# Shaping a minibinder for an Arthrobacter SRPBCC protein

Our target was an SRPBCC family protein from Arthrobacter: MPWFRSKRNGPSGVPSLFTVRNSRVVPAEPHAVWNLIRPAEKARLLNSDIVQTFSAPAQPEVGGAIECFLAVVDGEEQFSAIVVLEEIENRLAVVRNWGSHDPLSRQEYHLAPSGEGTELTLISFFSHGPDAPVSLEKHQAGHHAWNEEYLTAVERYFTGV

We began with this 63-residue minibinder: MDDEKREIRKILRRIIRAMEDSNNDNFRIYPDDSDSTDSDRIKRFIKIIIRVMEYIQREEDDD

In silico complex, binder last:
């Protein structure tokens, strides 16, 4: 997740909610894609910076579980965590994200059959206001880039490239 | 958003309490081949969860 630090909301510059959306058809059926992305314990297969994951309870449940990721980037430990807000097997996961670098993200994972593959759509929700440390365009581009890297990782997992 | 953060914080507190009170096997760590659940590993992940709660609290204070 791109990192965005929350800023005070100003009257004339009240933050607005924005979304970014990225989609790709991956060459695997929805069940296979689902098992790669949920639960998040396989995150190391999609992001080599992640060295360990943790979930409690062991069998994640909607609204009752946390899934944590420990990454090492340039010798520094970084963590992130998600709580699953909604989950429909093989079709939808909605999560709230946190980390030392990403305190305000909501992410949705939508799976739909597409031919013999799956259309995997990522929708990221974020707020942006005039006090943000970067422009809206750069903030949006960061979310698009993260989503595209994720979609590329999923695609590579199933194609072997 | 504030209501969502409050509900998530309640979830996290419930999870921490459950992990401290009885269920040292009620979590999963990956990779499995390094897994031997012990009290030190559980304490480390509880610290991570507590840090998440602190970030949520800072977000509420910042509005």
């Amino acid at each position: 997740m791109p990192w965005f630090r929350s800023k005070r909301n100003g009257p004339s510059g009240v933050p607005s909610l924005f979304t970014v959306r990225n989609s790709r058809v991956v060459p695997a059926e929805p069940h296979a894609v689902w098992n790669l992305i949920r639960p998040a314990e396989k995150a190391r297969l999609l992001n080599s910076d992640i060295v360990q994951t943790f979930s409690a309870p062991a069998q994640p449940e909607v609204g009752g579980a946390i899934e944590c990721f420990l990454a090492v980037v340039d010798g520094e430990e970084q963590f992130s965590a998600i709580v699953v807000l909604e989950e429909i097997e093989n079709r939808l996961a909605v999560v709230r994200n946190w980390g030392s670098h990403d305190p305000l993200s909501r992410q949705e994972y939508h799976l739909a059959p597409s031919g013999e593959g799956t259309e995997l759509t990522l929708i990221s929700f974020f707020s942006h206001g005039p006090d943000a440390p970067v422009s809206l365009e750069k903030h949006q581009a960061g979310h698009h880039a993260w989503n595209e890297e994720y979609l590329t990782a999923v695609e590579r997992y199933f194609t072997g490239v | 958003m504030d209501d969502e953060k409050r509900e998530i914080r309640k979830i996290l507190r419930r999870i921490i309490r459950a992990m401290e009170d009885s269920n040292n096997d009620n979590f999963r760590i990956y990779p499995d081949d390094s897994d031997s659940t012990d009290s030190d590993r559980i304490k480390r992940f509880i610290k991570i969860i507590i840090r998440v709660m602190e970030y949520i609290q800072r977000e509420e204070d910042d509005d």

The site lay mostly on the target's strands. The binder's first helix covered target Ile66, Val83, Leu85 and Trp98, and its second reached Phe54, Cys68 and Phe79. Between the helices, a short binder strand paired with target Thr53 and Ser55.

Every structure and outcome you'll meet here came from computation, with no laboratory measurement behind it.

## The strand and its flanking helices

Trial 1 made three swaps: I29F, Y30F and P31V. Ile29 had rested on target Gln52 and Phe54, Tyr30 and Pro31 on target Arg44, and Tyr30's backbone had bonded to target Thr53. With these applied, predicted binding was reduced. No reliable placement emerged; perhaps the bulkier residue 29 or the missing proline disturbed the strand.

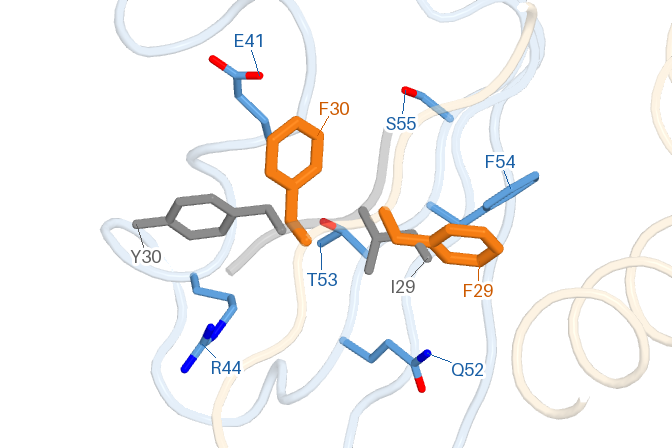
The Y30F and I29F swaps near target Arg44, Gln52 and Phe54, with old side chains gray, new ones orange and target residues blue. Only one of the repeated predictions is pictured each time, with dashes for its possible hydrogen bonds; the text follows the consensus of the predictions, so the two can differ.

Trial 2 was I8Y, where isoleucine had nestled among target Val83, Leu85, Arg96 and Trp98. Compared with the running best, it was predicted to reduce affinity. The binder's position became uncertain, suggesting little room for a large ring with a polar tip.

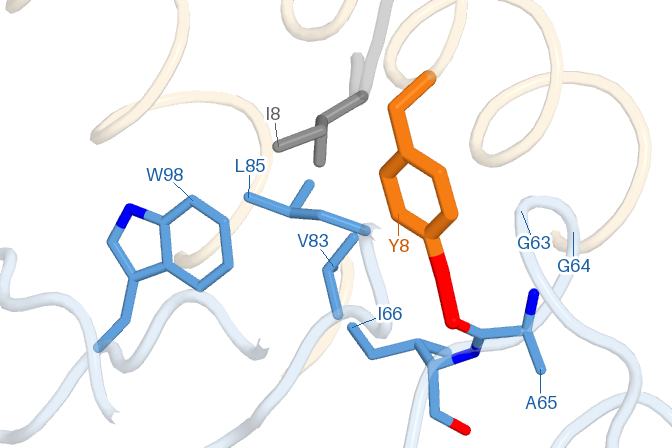
I8Y among target Ile66, Val83, Leu85 and Trp98.

Trial 3 combined I11V, R28G and Y30K. Ile11 had covered target Gly63 and Gly64, Arg28 had formed a salt bridge with target Glu41, and Tyr30 had leaned on target Arg44. The computed result was a loss in affinity, again without a dependable arrangement. Glycine removes the bridge and loosens a strand, while lysine might repel that arginine.

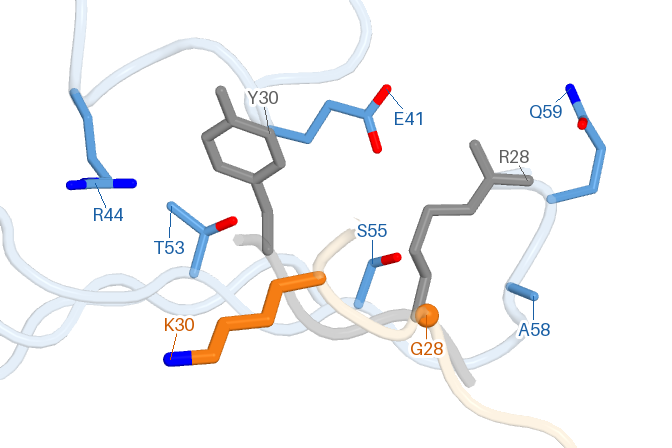
Y30K and R28G laid onto the earlier pose, near target Glu41, Arg44 and Ser55.

Trial 4 was I29V, V52I and I56L. Ile29 had touched target Gln52 and Phe54, Val52 target Phe79 and Trp98, and Ile56 that same tryptophan. With these applied, predicted binding was roughly maintained, and the starting design remained the running best. Only residue 52's contact with Phe79 disappeared, so these modest hydrophobic exchanges seemed tolerable.

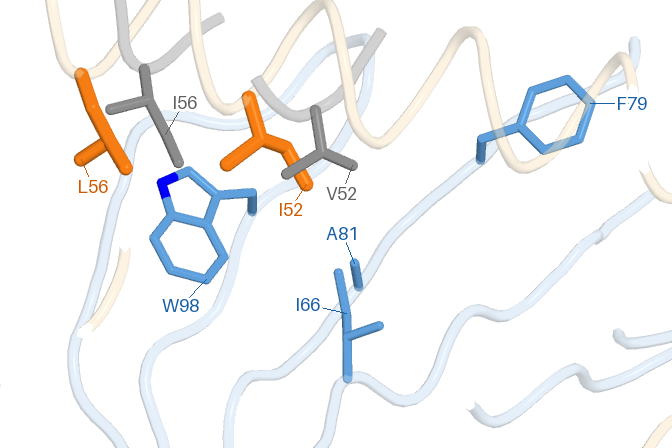
V52I and I56L beside target Phe79 and Trp98.

Trial 5, Y55E, replaced a second-helix tyrosine that had lain against target Ser100. It was predicted to enhance affinity and became the running best. Glu55 merely grazed target Trp98. Binder Ile49 gained target Phe54, while binder Ile11 and Ile15 lost target Gly63 and Ala65. Removing the ring may have let the helices resettle, though the contacts give no clear explanation.

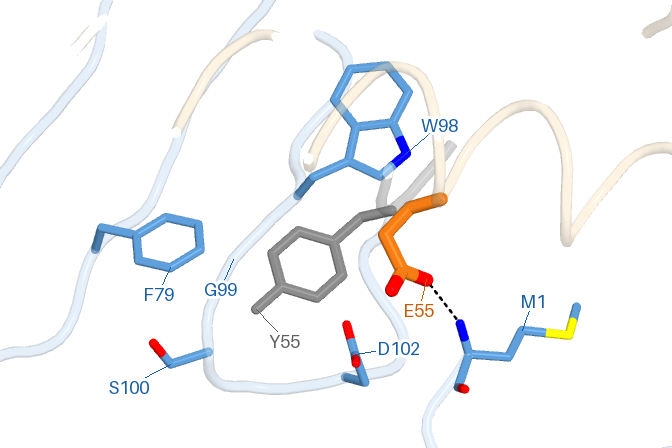
Y55E near target Trp98, Ser100 and Asp102.

Trial 6 brought R28T, I29F and F45M. Arg28 had bridged to target Glu41, Ile29 had met target Gln52 and Phe54, and Phe45 had covered those two and target Cys68. The model returned a large loss in affinity and no trustworthy complex. Giving up a salt bridge and an aromatic anchor could explain it, although I29F had also appeared in trial 1.

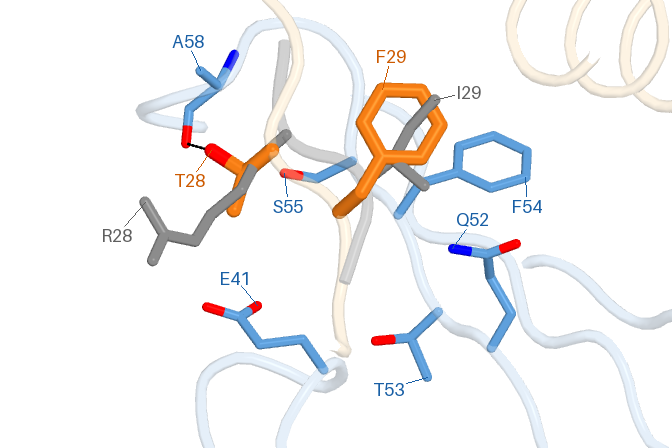
R28T and I29F near target Glu41, Gln52 and Phe54.

## The second helix and the interface rim

Trial 7 was N26I, I48Y and R51L. Asn26 had touched target Pro57 and hydrogen-bonded to target Ala58. Ile48 had met target Cys68 and Phe79, and Arg51 also Phe79. With these applied, modelled binding was reduced. Ile26 kept only the bond between backbones, Tyr48 kept only Phe79, and Leu51 had no lasting partner. Those losses probably outweighed binder Phe45's new contact with Phe79.

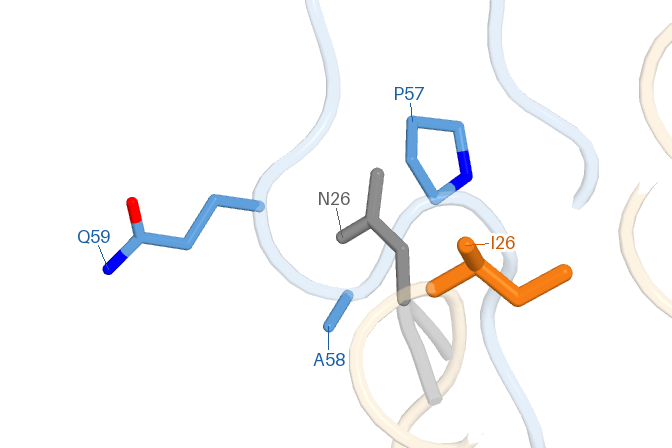
N26I beside target Pro57, Ala58 and Gln59.

Trial 8 paired M19L with I48F. Met19 had touched target Phe54, and Ile48 target Cys68 and Phe79. The pair was predicted to enhance affinity, and both were kept. Leu19 added target Ala56, while Phe48 spread across target Phe79, Ser80 and Ala81. The first helix also recovered target Gly63 and Ala65. Broader hydrophobic coverage is a plausible reason, but we can't divide the credit.

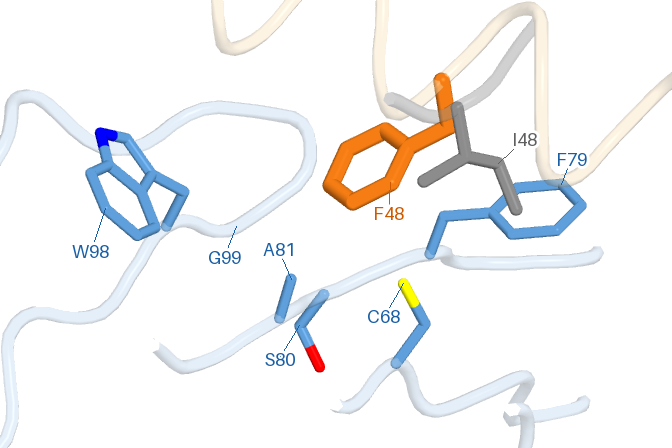
I48F near target Cys68, Phe79, Ser80 and Ala81.

Trial 9 combined E7R, D32S and R41M. Glu7 and Asp32 had lacked lasting partners, while Arg41 had hydrogen-bonded to target Gln52 and touched target Leu70. The computed verdict was a gain in affinity, so all three went forward. Arg7 bonded to target Leu85's backbone, Met41 lay against Gln52, and Ser32 stayed free. Binder Ile42 and Phe45 gained target Phe54 and Phe69, respectively. The new bond and closer packing may both have helped.

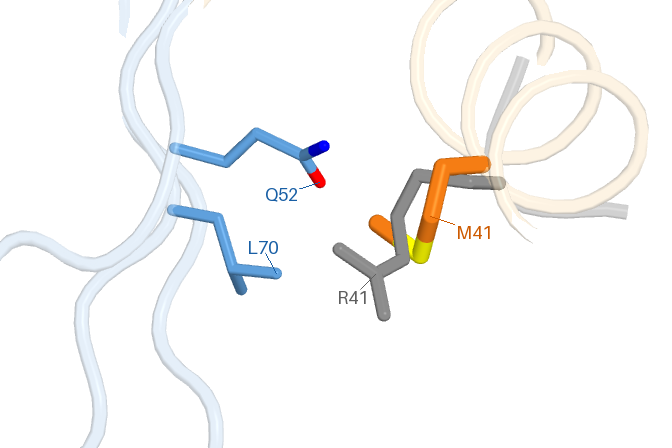
R41M beside target Gln52 and Leu70.

## The loops around the strand

Trial 10 was I16M, P31S and E59M. Only Pro31 had held the target steadily, contacting Arg44 and Gln52 and bonding to the latter through its backbone. With these applied, predicted binding was sharply reduced. Ser31 only brushed those residues, Met59 skimmed target Arg96, and Met16 found no partner. Binder contacts with target Ile66, Phe54 and Pro57 slipped too. Proline's rigidity may have been organizing the strand's exit.

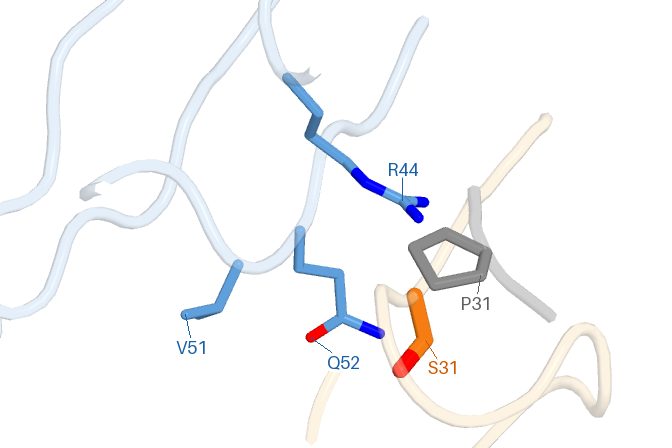
P31S near target Arg44, Val51 and Gln52.

Trial 11 joined N26K, Y30S and P31S. Asn26 had held target Pro57 and Ala58, Tyr30 target Glu41 and Thr53, and Pro31 target Arg44 and Gln52. The trio was predicted to reduce affinity greatly. Both serines hydrogen-bonded to Arg44, but Ser30 lost the packing on Glu41, and Lys26 kept only its backbone bond to Ala58. New polar contacts apparently could not make up the difference.

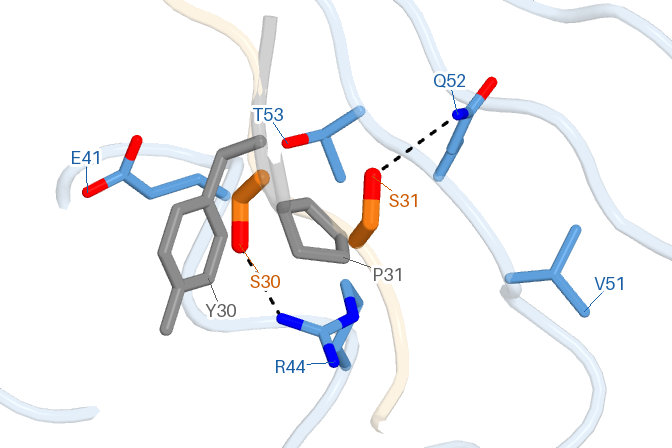
Y30S and P31S near target Glu41, Arg44, Gln52 and Thr53.

Trial 12 took N26K alone, replacing the asparagine that met target Pro57 and Ala58. The prediction was a large loss in affinity. The backbones stayed paired, but the Pro57 contact and the side-chain bond to Ala58 vanished, just as with isoleucine. So a short amide seems to suit this spot, where it can reach the target's backbone.

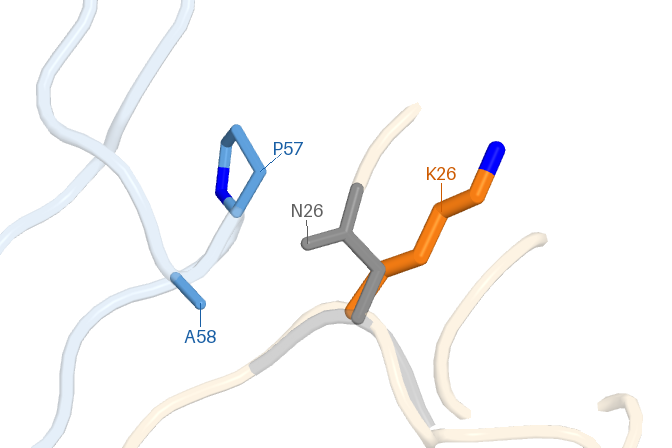
N26K beside target Pro57 and Ala58.

Trial 13 combined N26K, at the same target loop, with I46Y, where isoleucine had made no regular contact. With both applied, predicted binding was reduced. Lys26 again kept only its backbone bond, and Tyr46 stayed off the target. The drop was milder than with N26K alone, which the contacts don't explain.

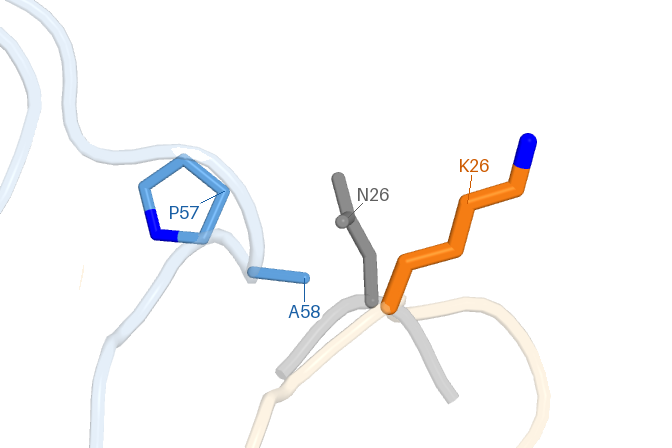
N26K in the I46Y variant, beside target Pro57 and Ala58.

Trial 14 paired A18P with N26K. Ala18 had sat in the first helix, clear of the target, and Asn26 against target Pro57 and Ala58. The pair was predicted to reduce affinity greatly. Pro18 stayed clear, Lys26 shed the same contacts, and binder Phe27 lost target Ala56. Proline can distort a helix, but N26K alone had already produced a large drop.

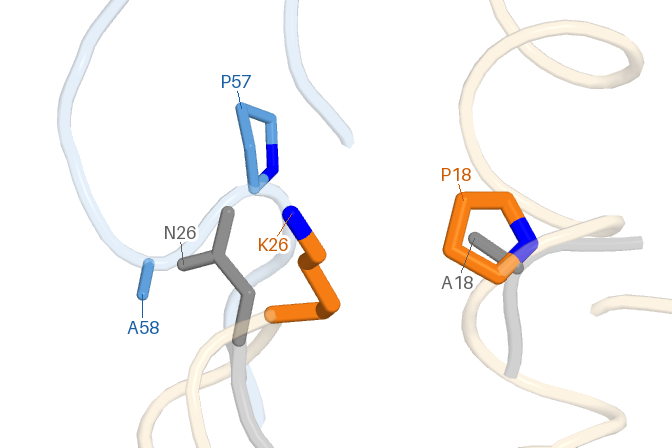
N26K and A18P, with target Pro57 and Ala58.

Trial 15 was F27I, P31R and E59D. Phe27 had covered target Phe54 and Ala56, Pro31 had met target Arg44 and Gln52, and Glu59 had been unengaged. The model gave a large loss in affinity. Neither Ile27 nor Asp59 held the target. Arg31 bridged to target Glu41 and paired with target Ser55, which had been binder Arg28's job, so the strand had apparently slid out of register.

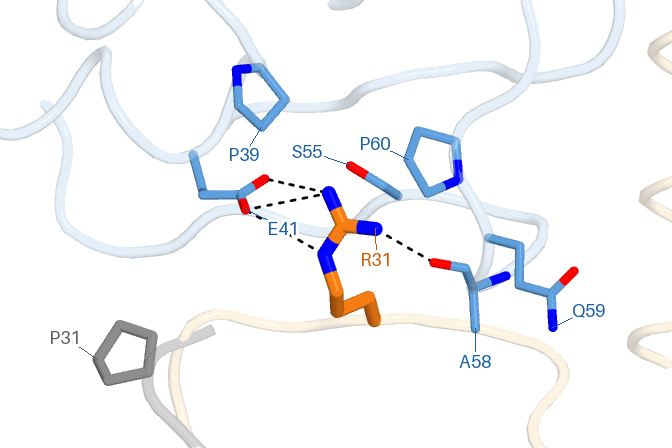
P31R near target Glu41, Ser55 and Ala58, with the old binder laid onto the new pose.

## The first helix

Trial 16 paired M1T with I8L. Met1 had no stable partner, while Ile8 had sat among target Val83, Leu85, Arg96 and Trp98. With these applied, predicted binding was greatly reduced. Yet Leu8 touched the same residues, Thr1 stayed free, and the only loss elsewhere was binder Phe45's contact with target Thr53. Isoleucine's branching may fit better, but the contacts don't show why, and M1T wasn't tested separately.

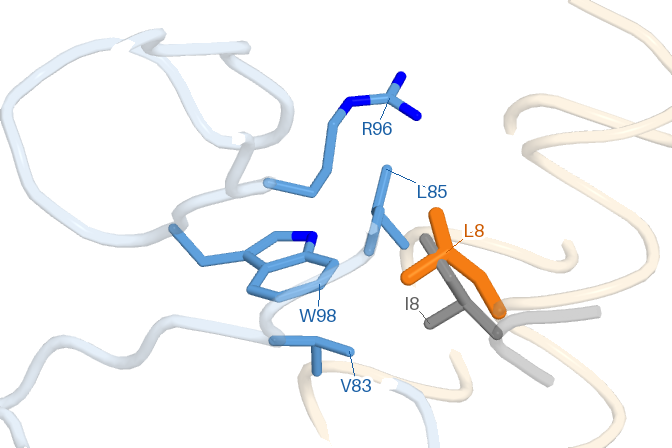
I8L among target Val83, Leu85, Arg96 and Trp98.

## The whole interface

The overall best came from trial 9 and carried E7R, M19L, D32S, R41M, I48F and Y55E. Its interface was modelled with confidence, and its predicted binding was far better than the starting design's.

Here is its sequence: MDDEKRRIRKILRRIIRALEDSNNDNFRIYPSDSDSTDSDMIKRFIKFIIRVMEEIQREEDDD

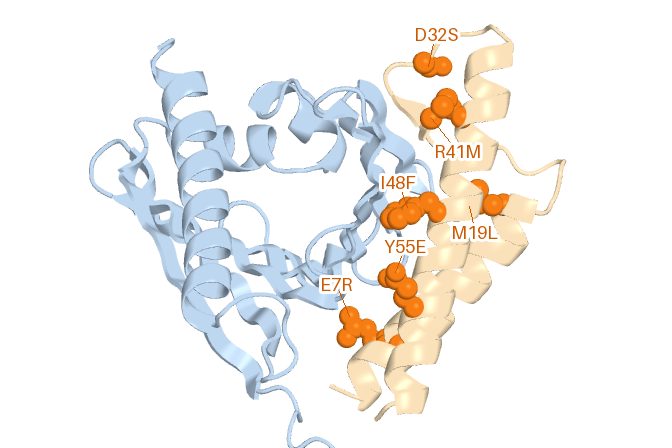
The final complex, with the target pale blue, the binder pale orange and side chains that differ from the start as orange spheres.

So what does this target want? The predictions favor a well-registered strand flanked by hydrophobic packing. In the binder, that means asparagine at 26 for the target's Ala58 backbone, an aromatic ring at 27 over target Phe54, arginine at 28 for target Glu41, and tyrosine and proline at 30 and 31. Of these, only position 26 was changed on its own.

On the binder's helices, the predictions favor isoleucine at 8, leucine at 19, and phenylalanines at 45 and 48 over target Cys68 and Phe79, with medium aliphatic side chains at 52 and 56 against target Trp98. At the rim they favor glutamate over tyrosine at 55 and, as part of a group, arginine at 7 and methionine at 41.

They argue against tyrosine at 8 and lysine at 26 and, less certainly, against leucine at 8, phenylalanine at 29, or giving up the proline at 31.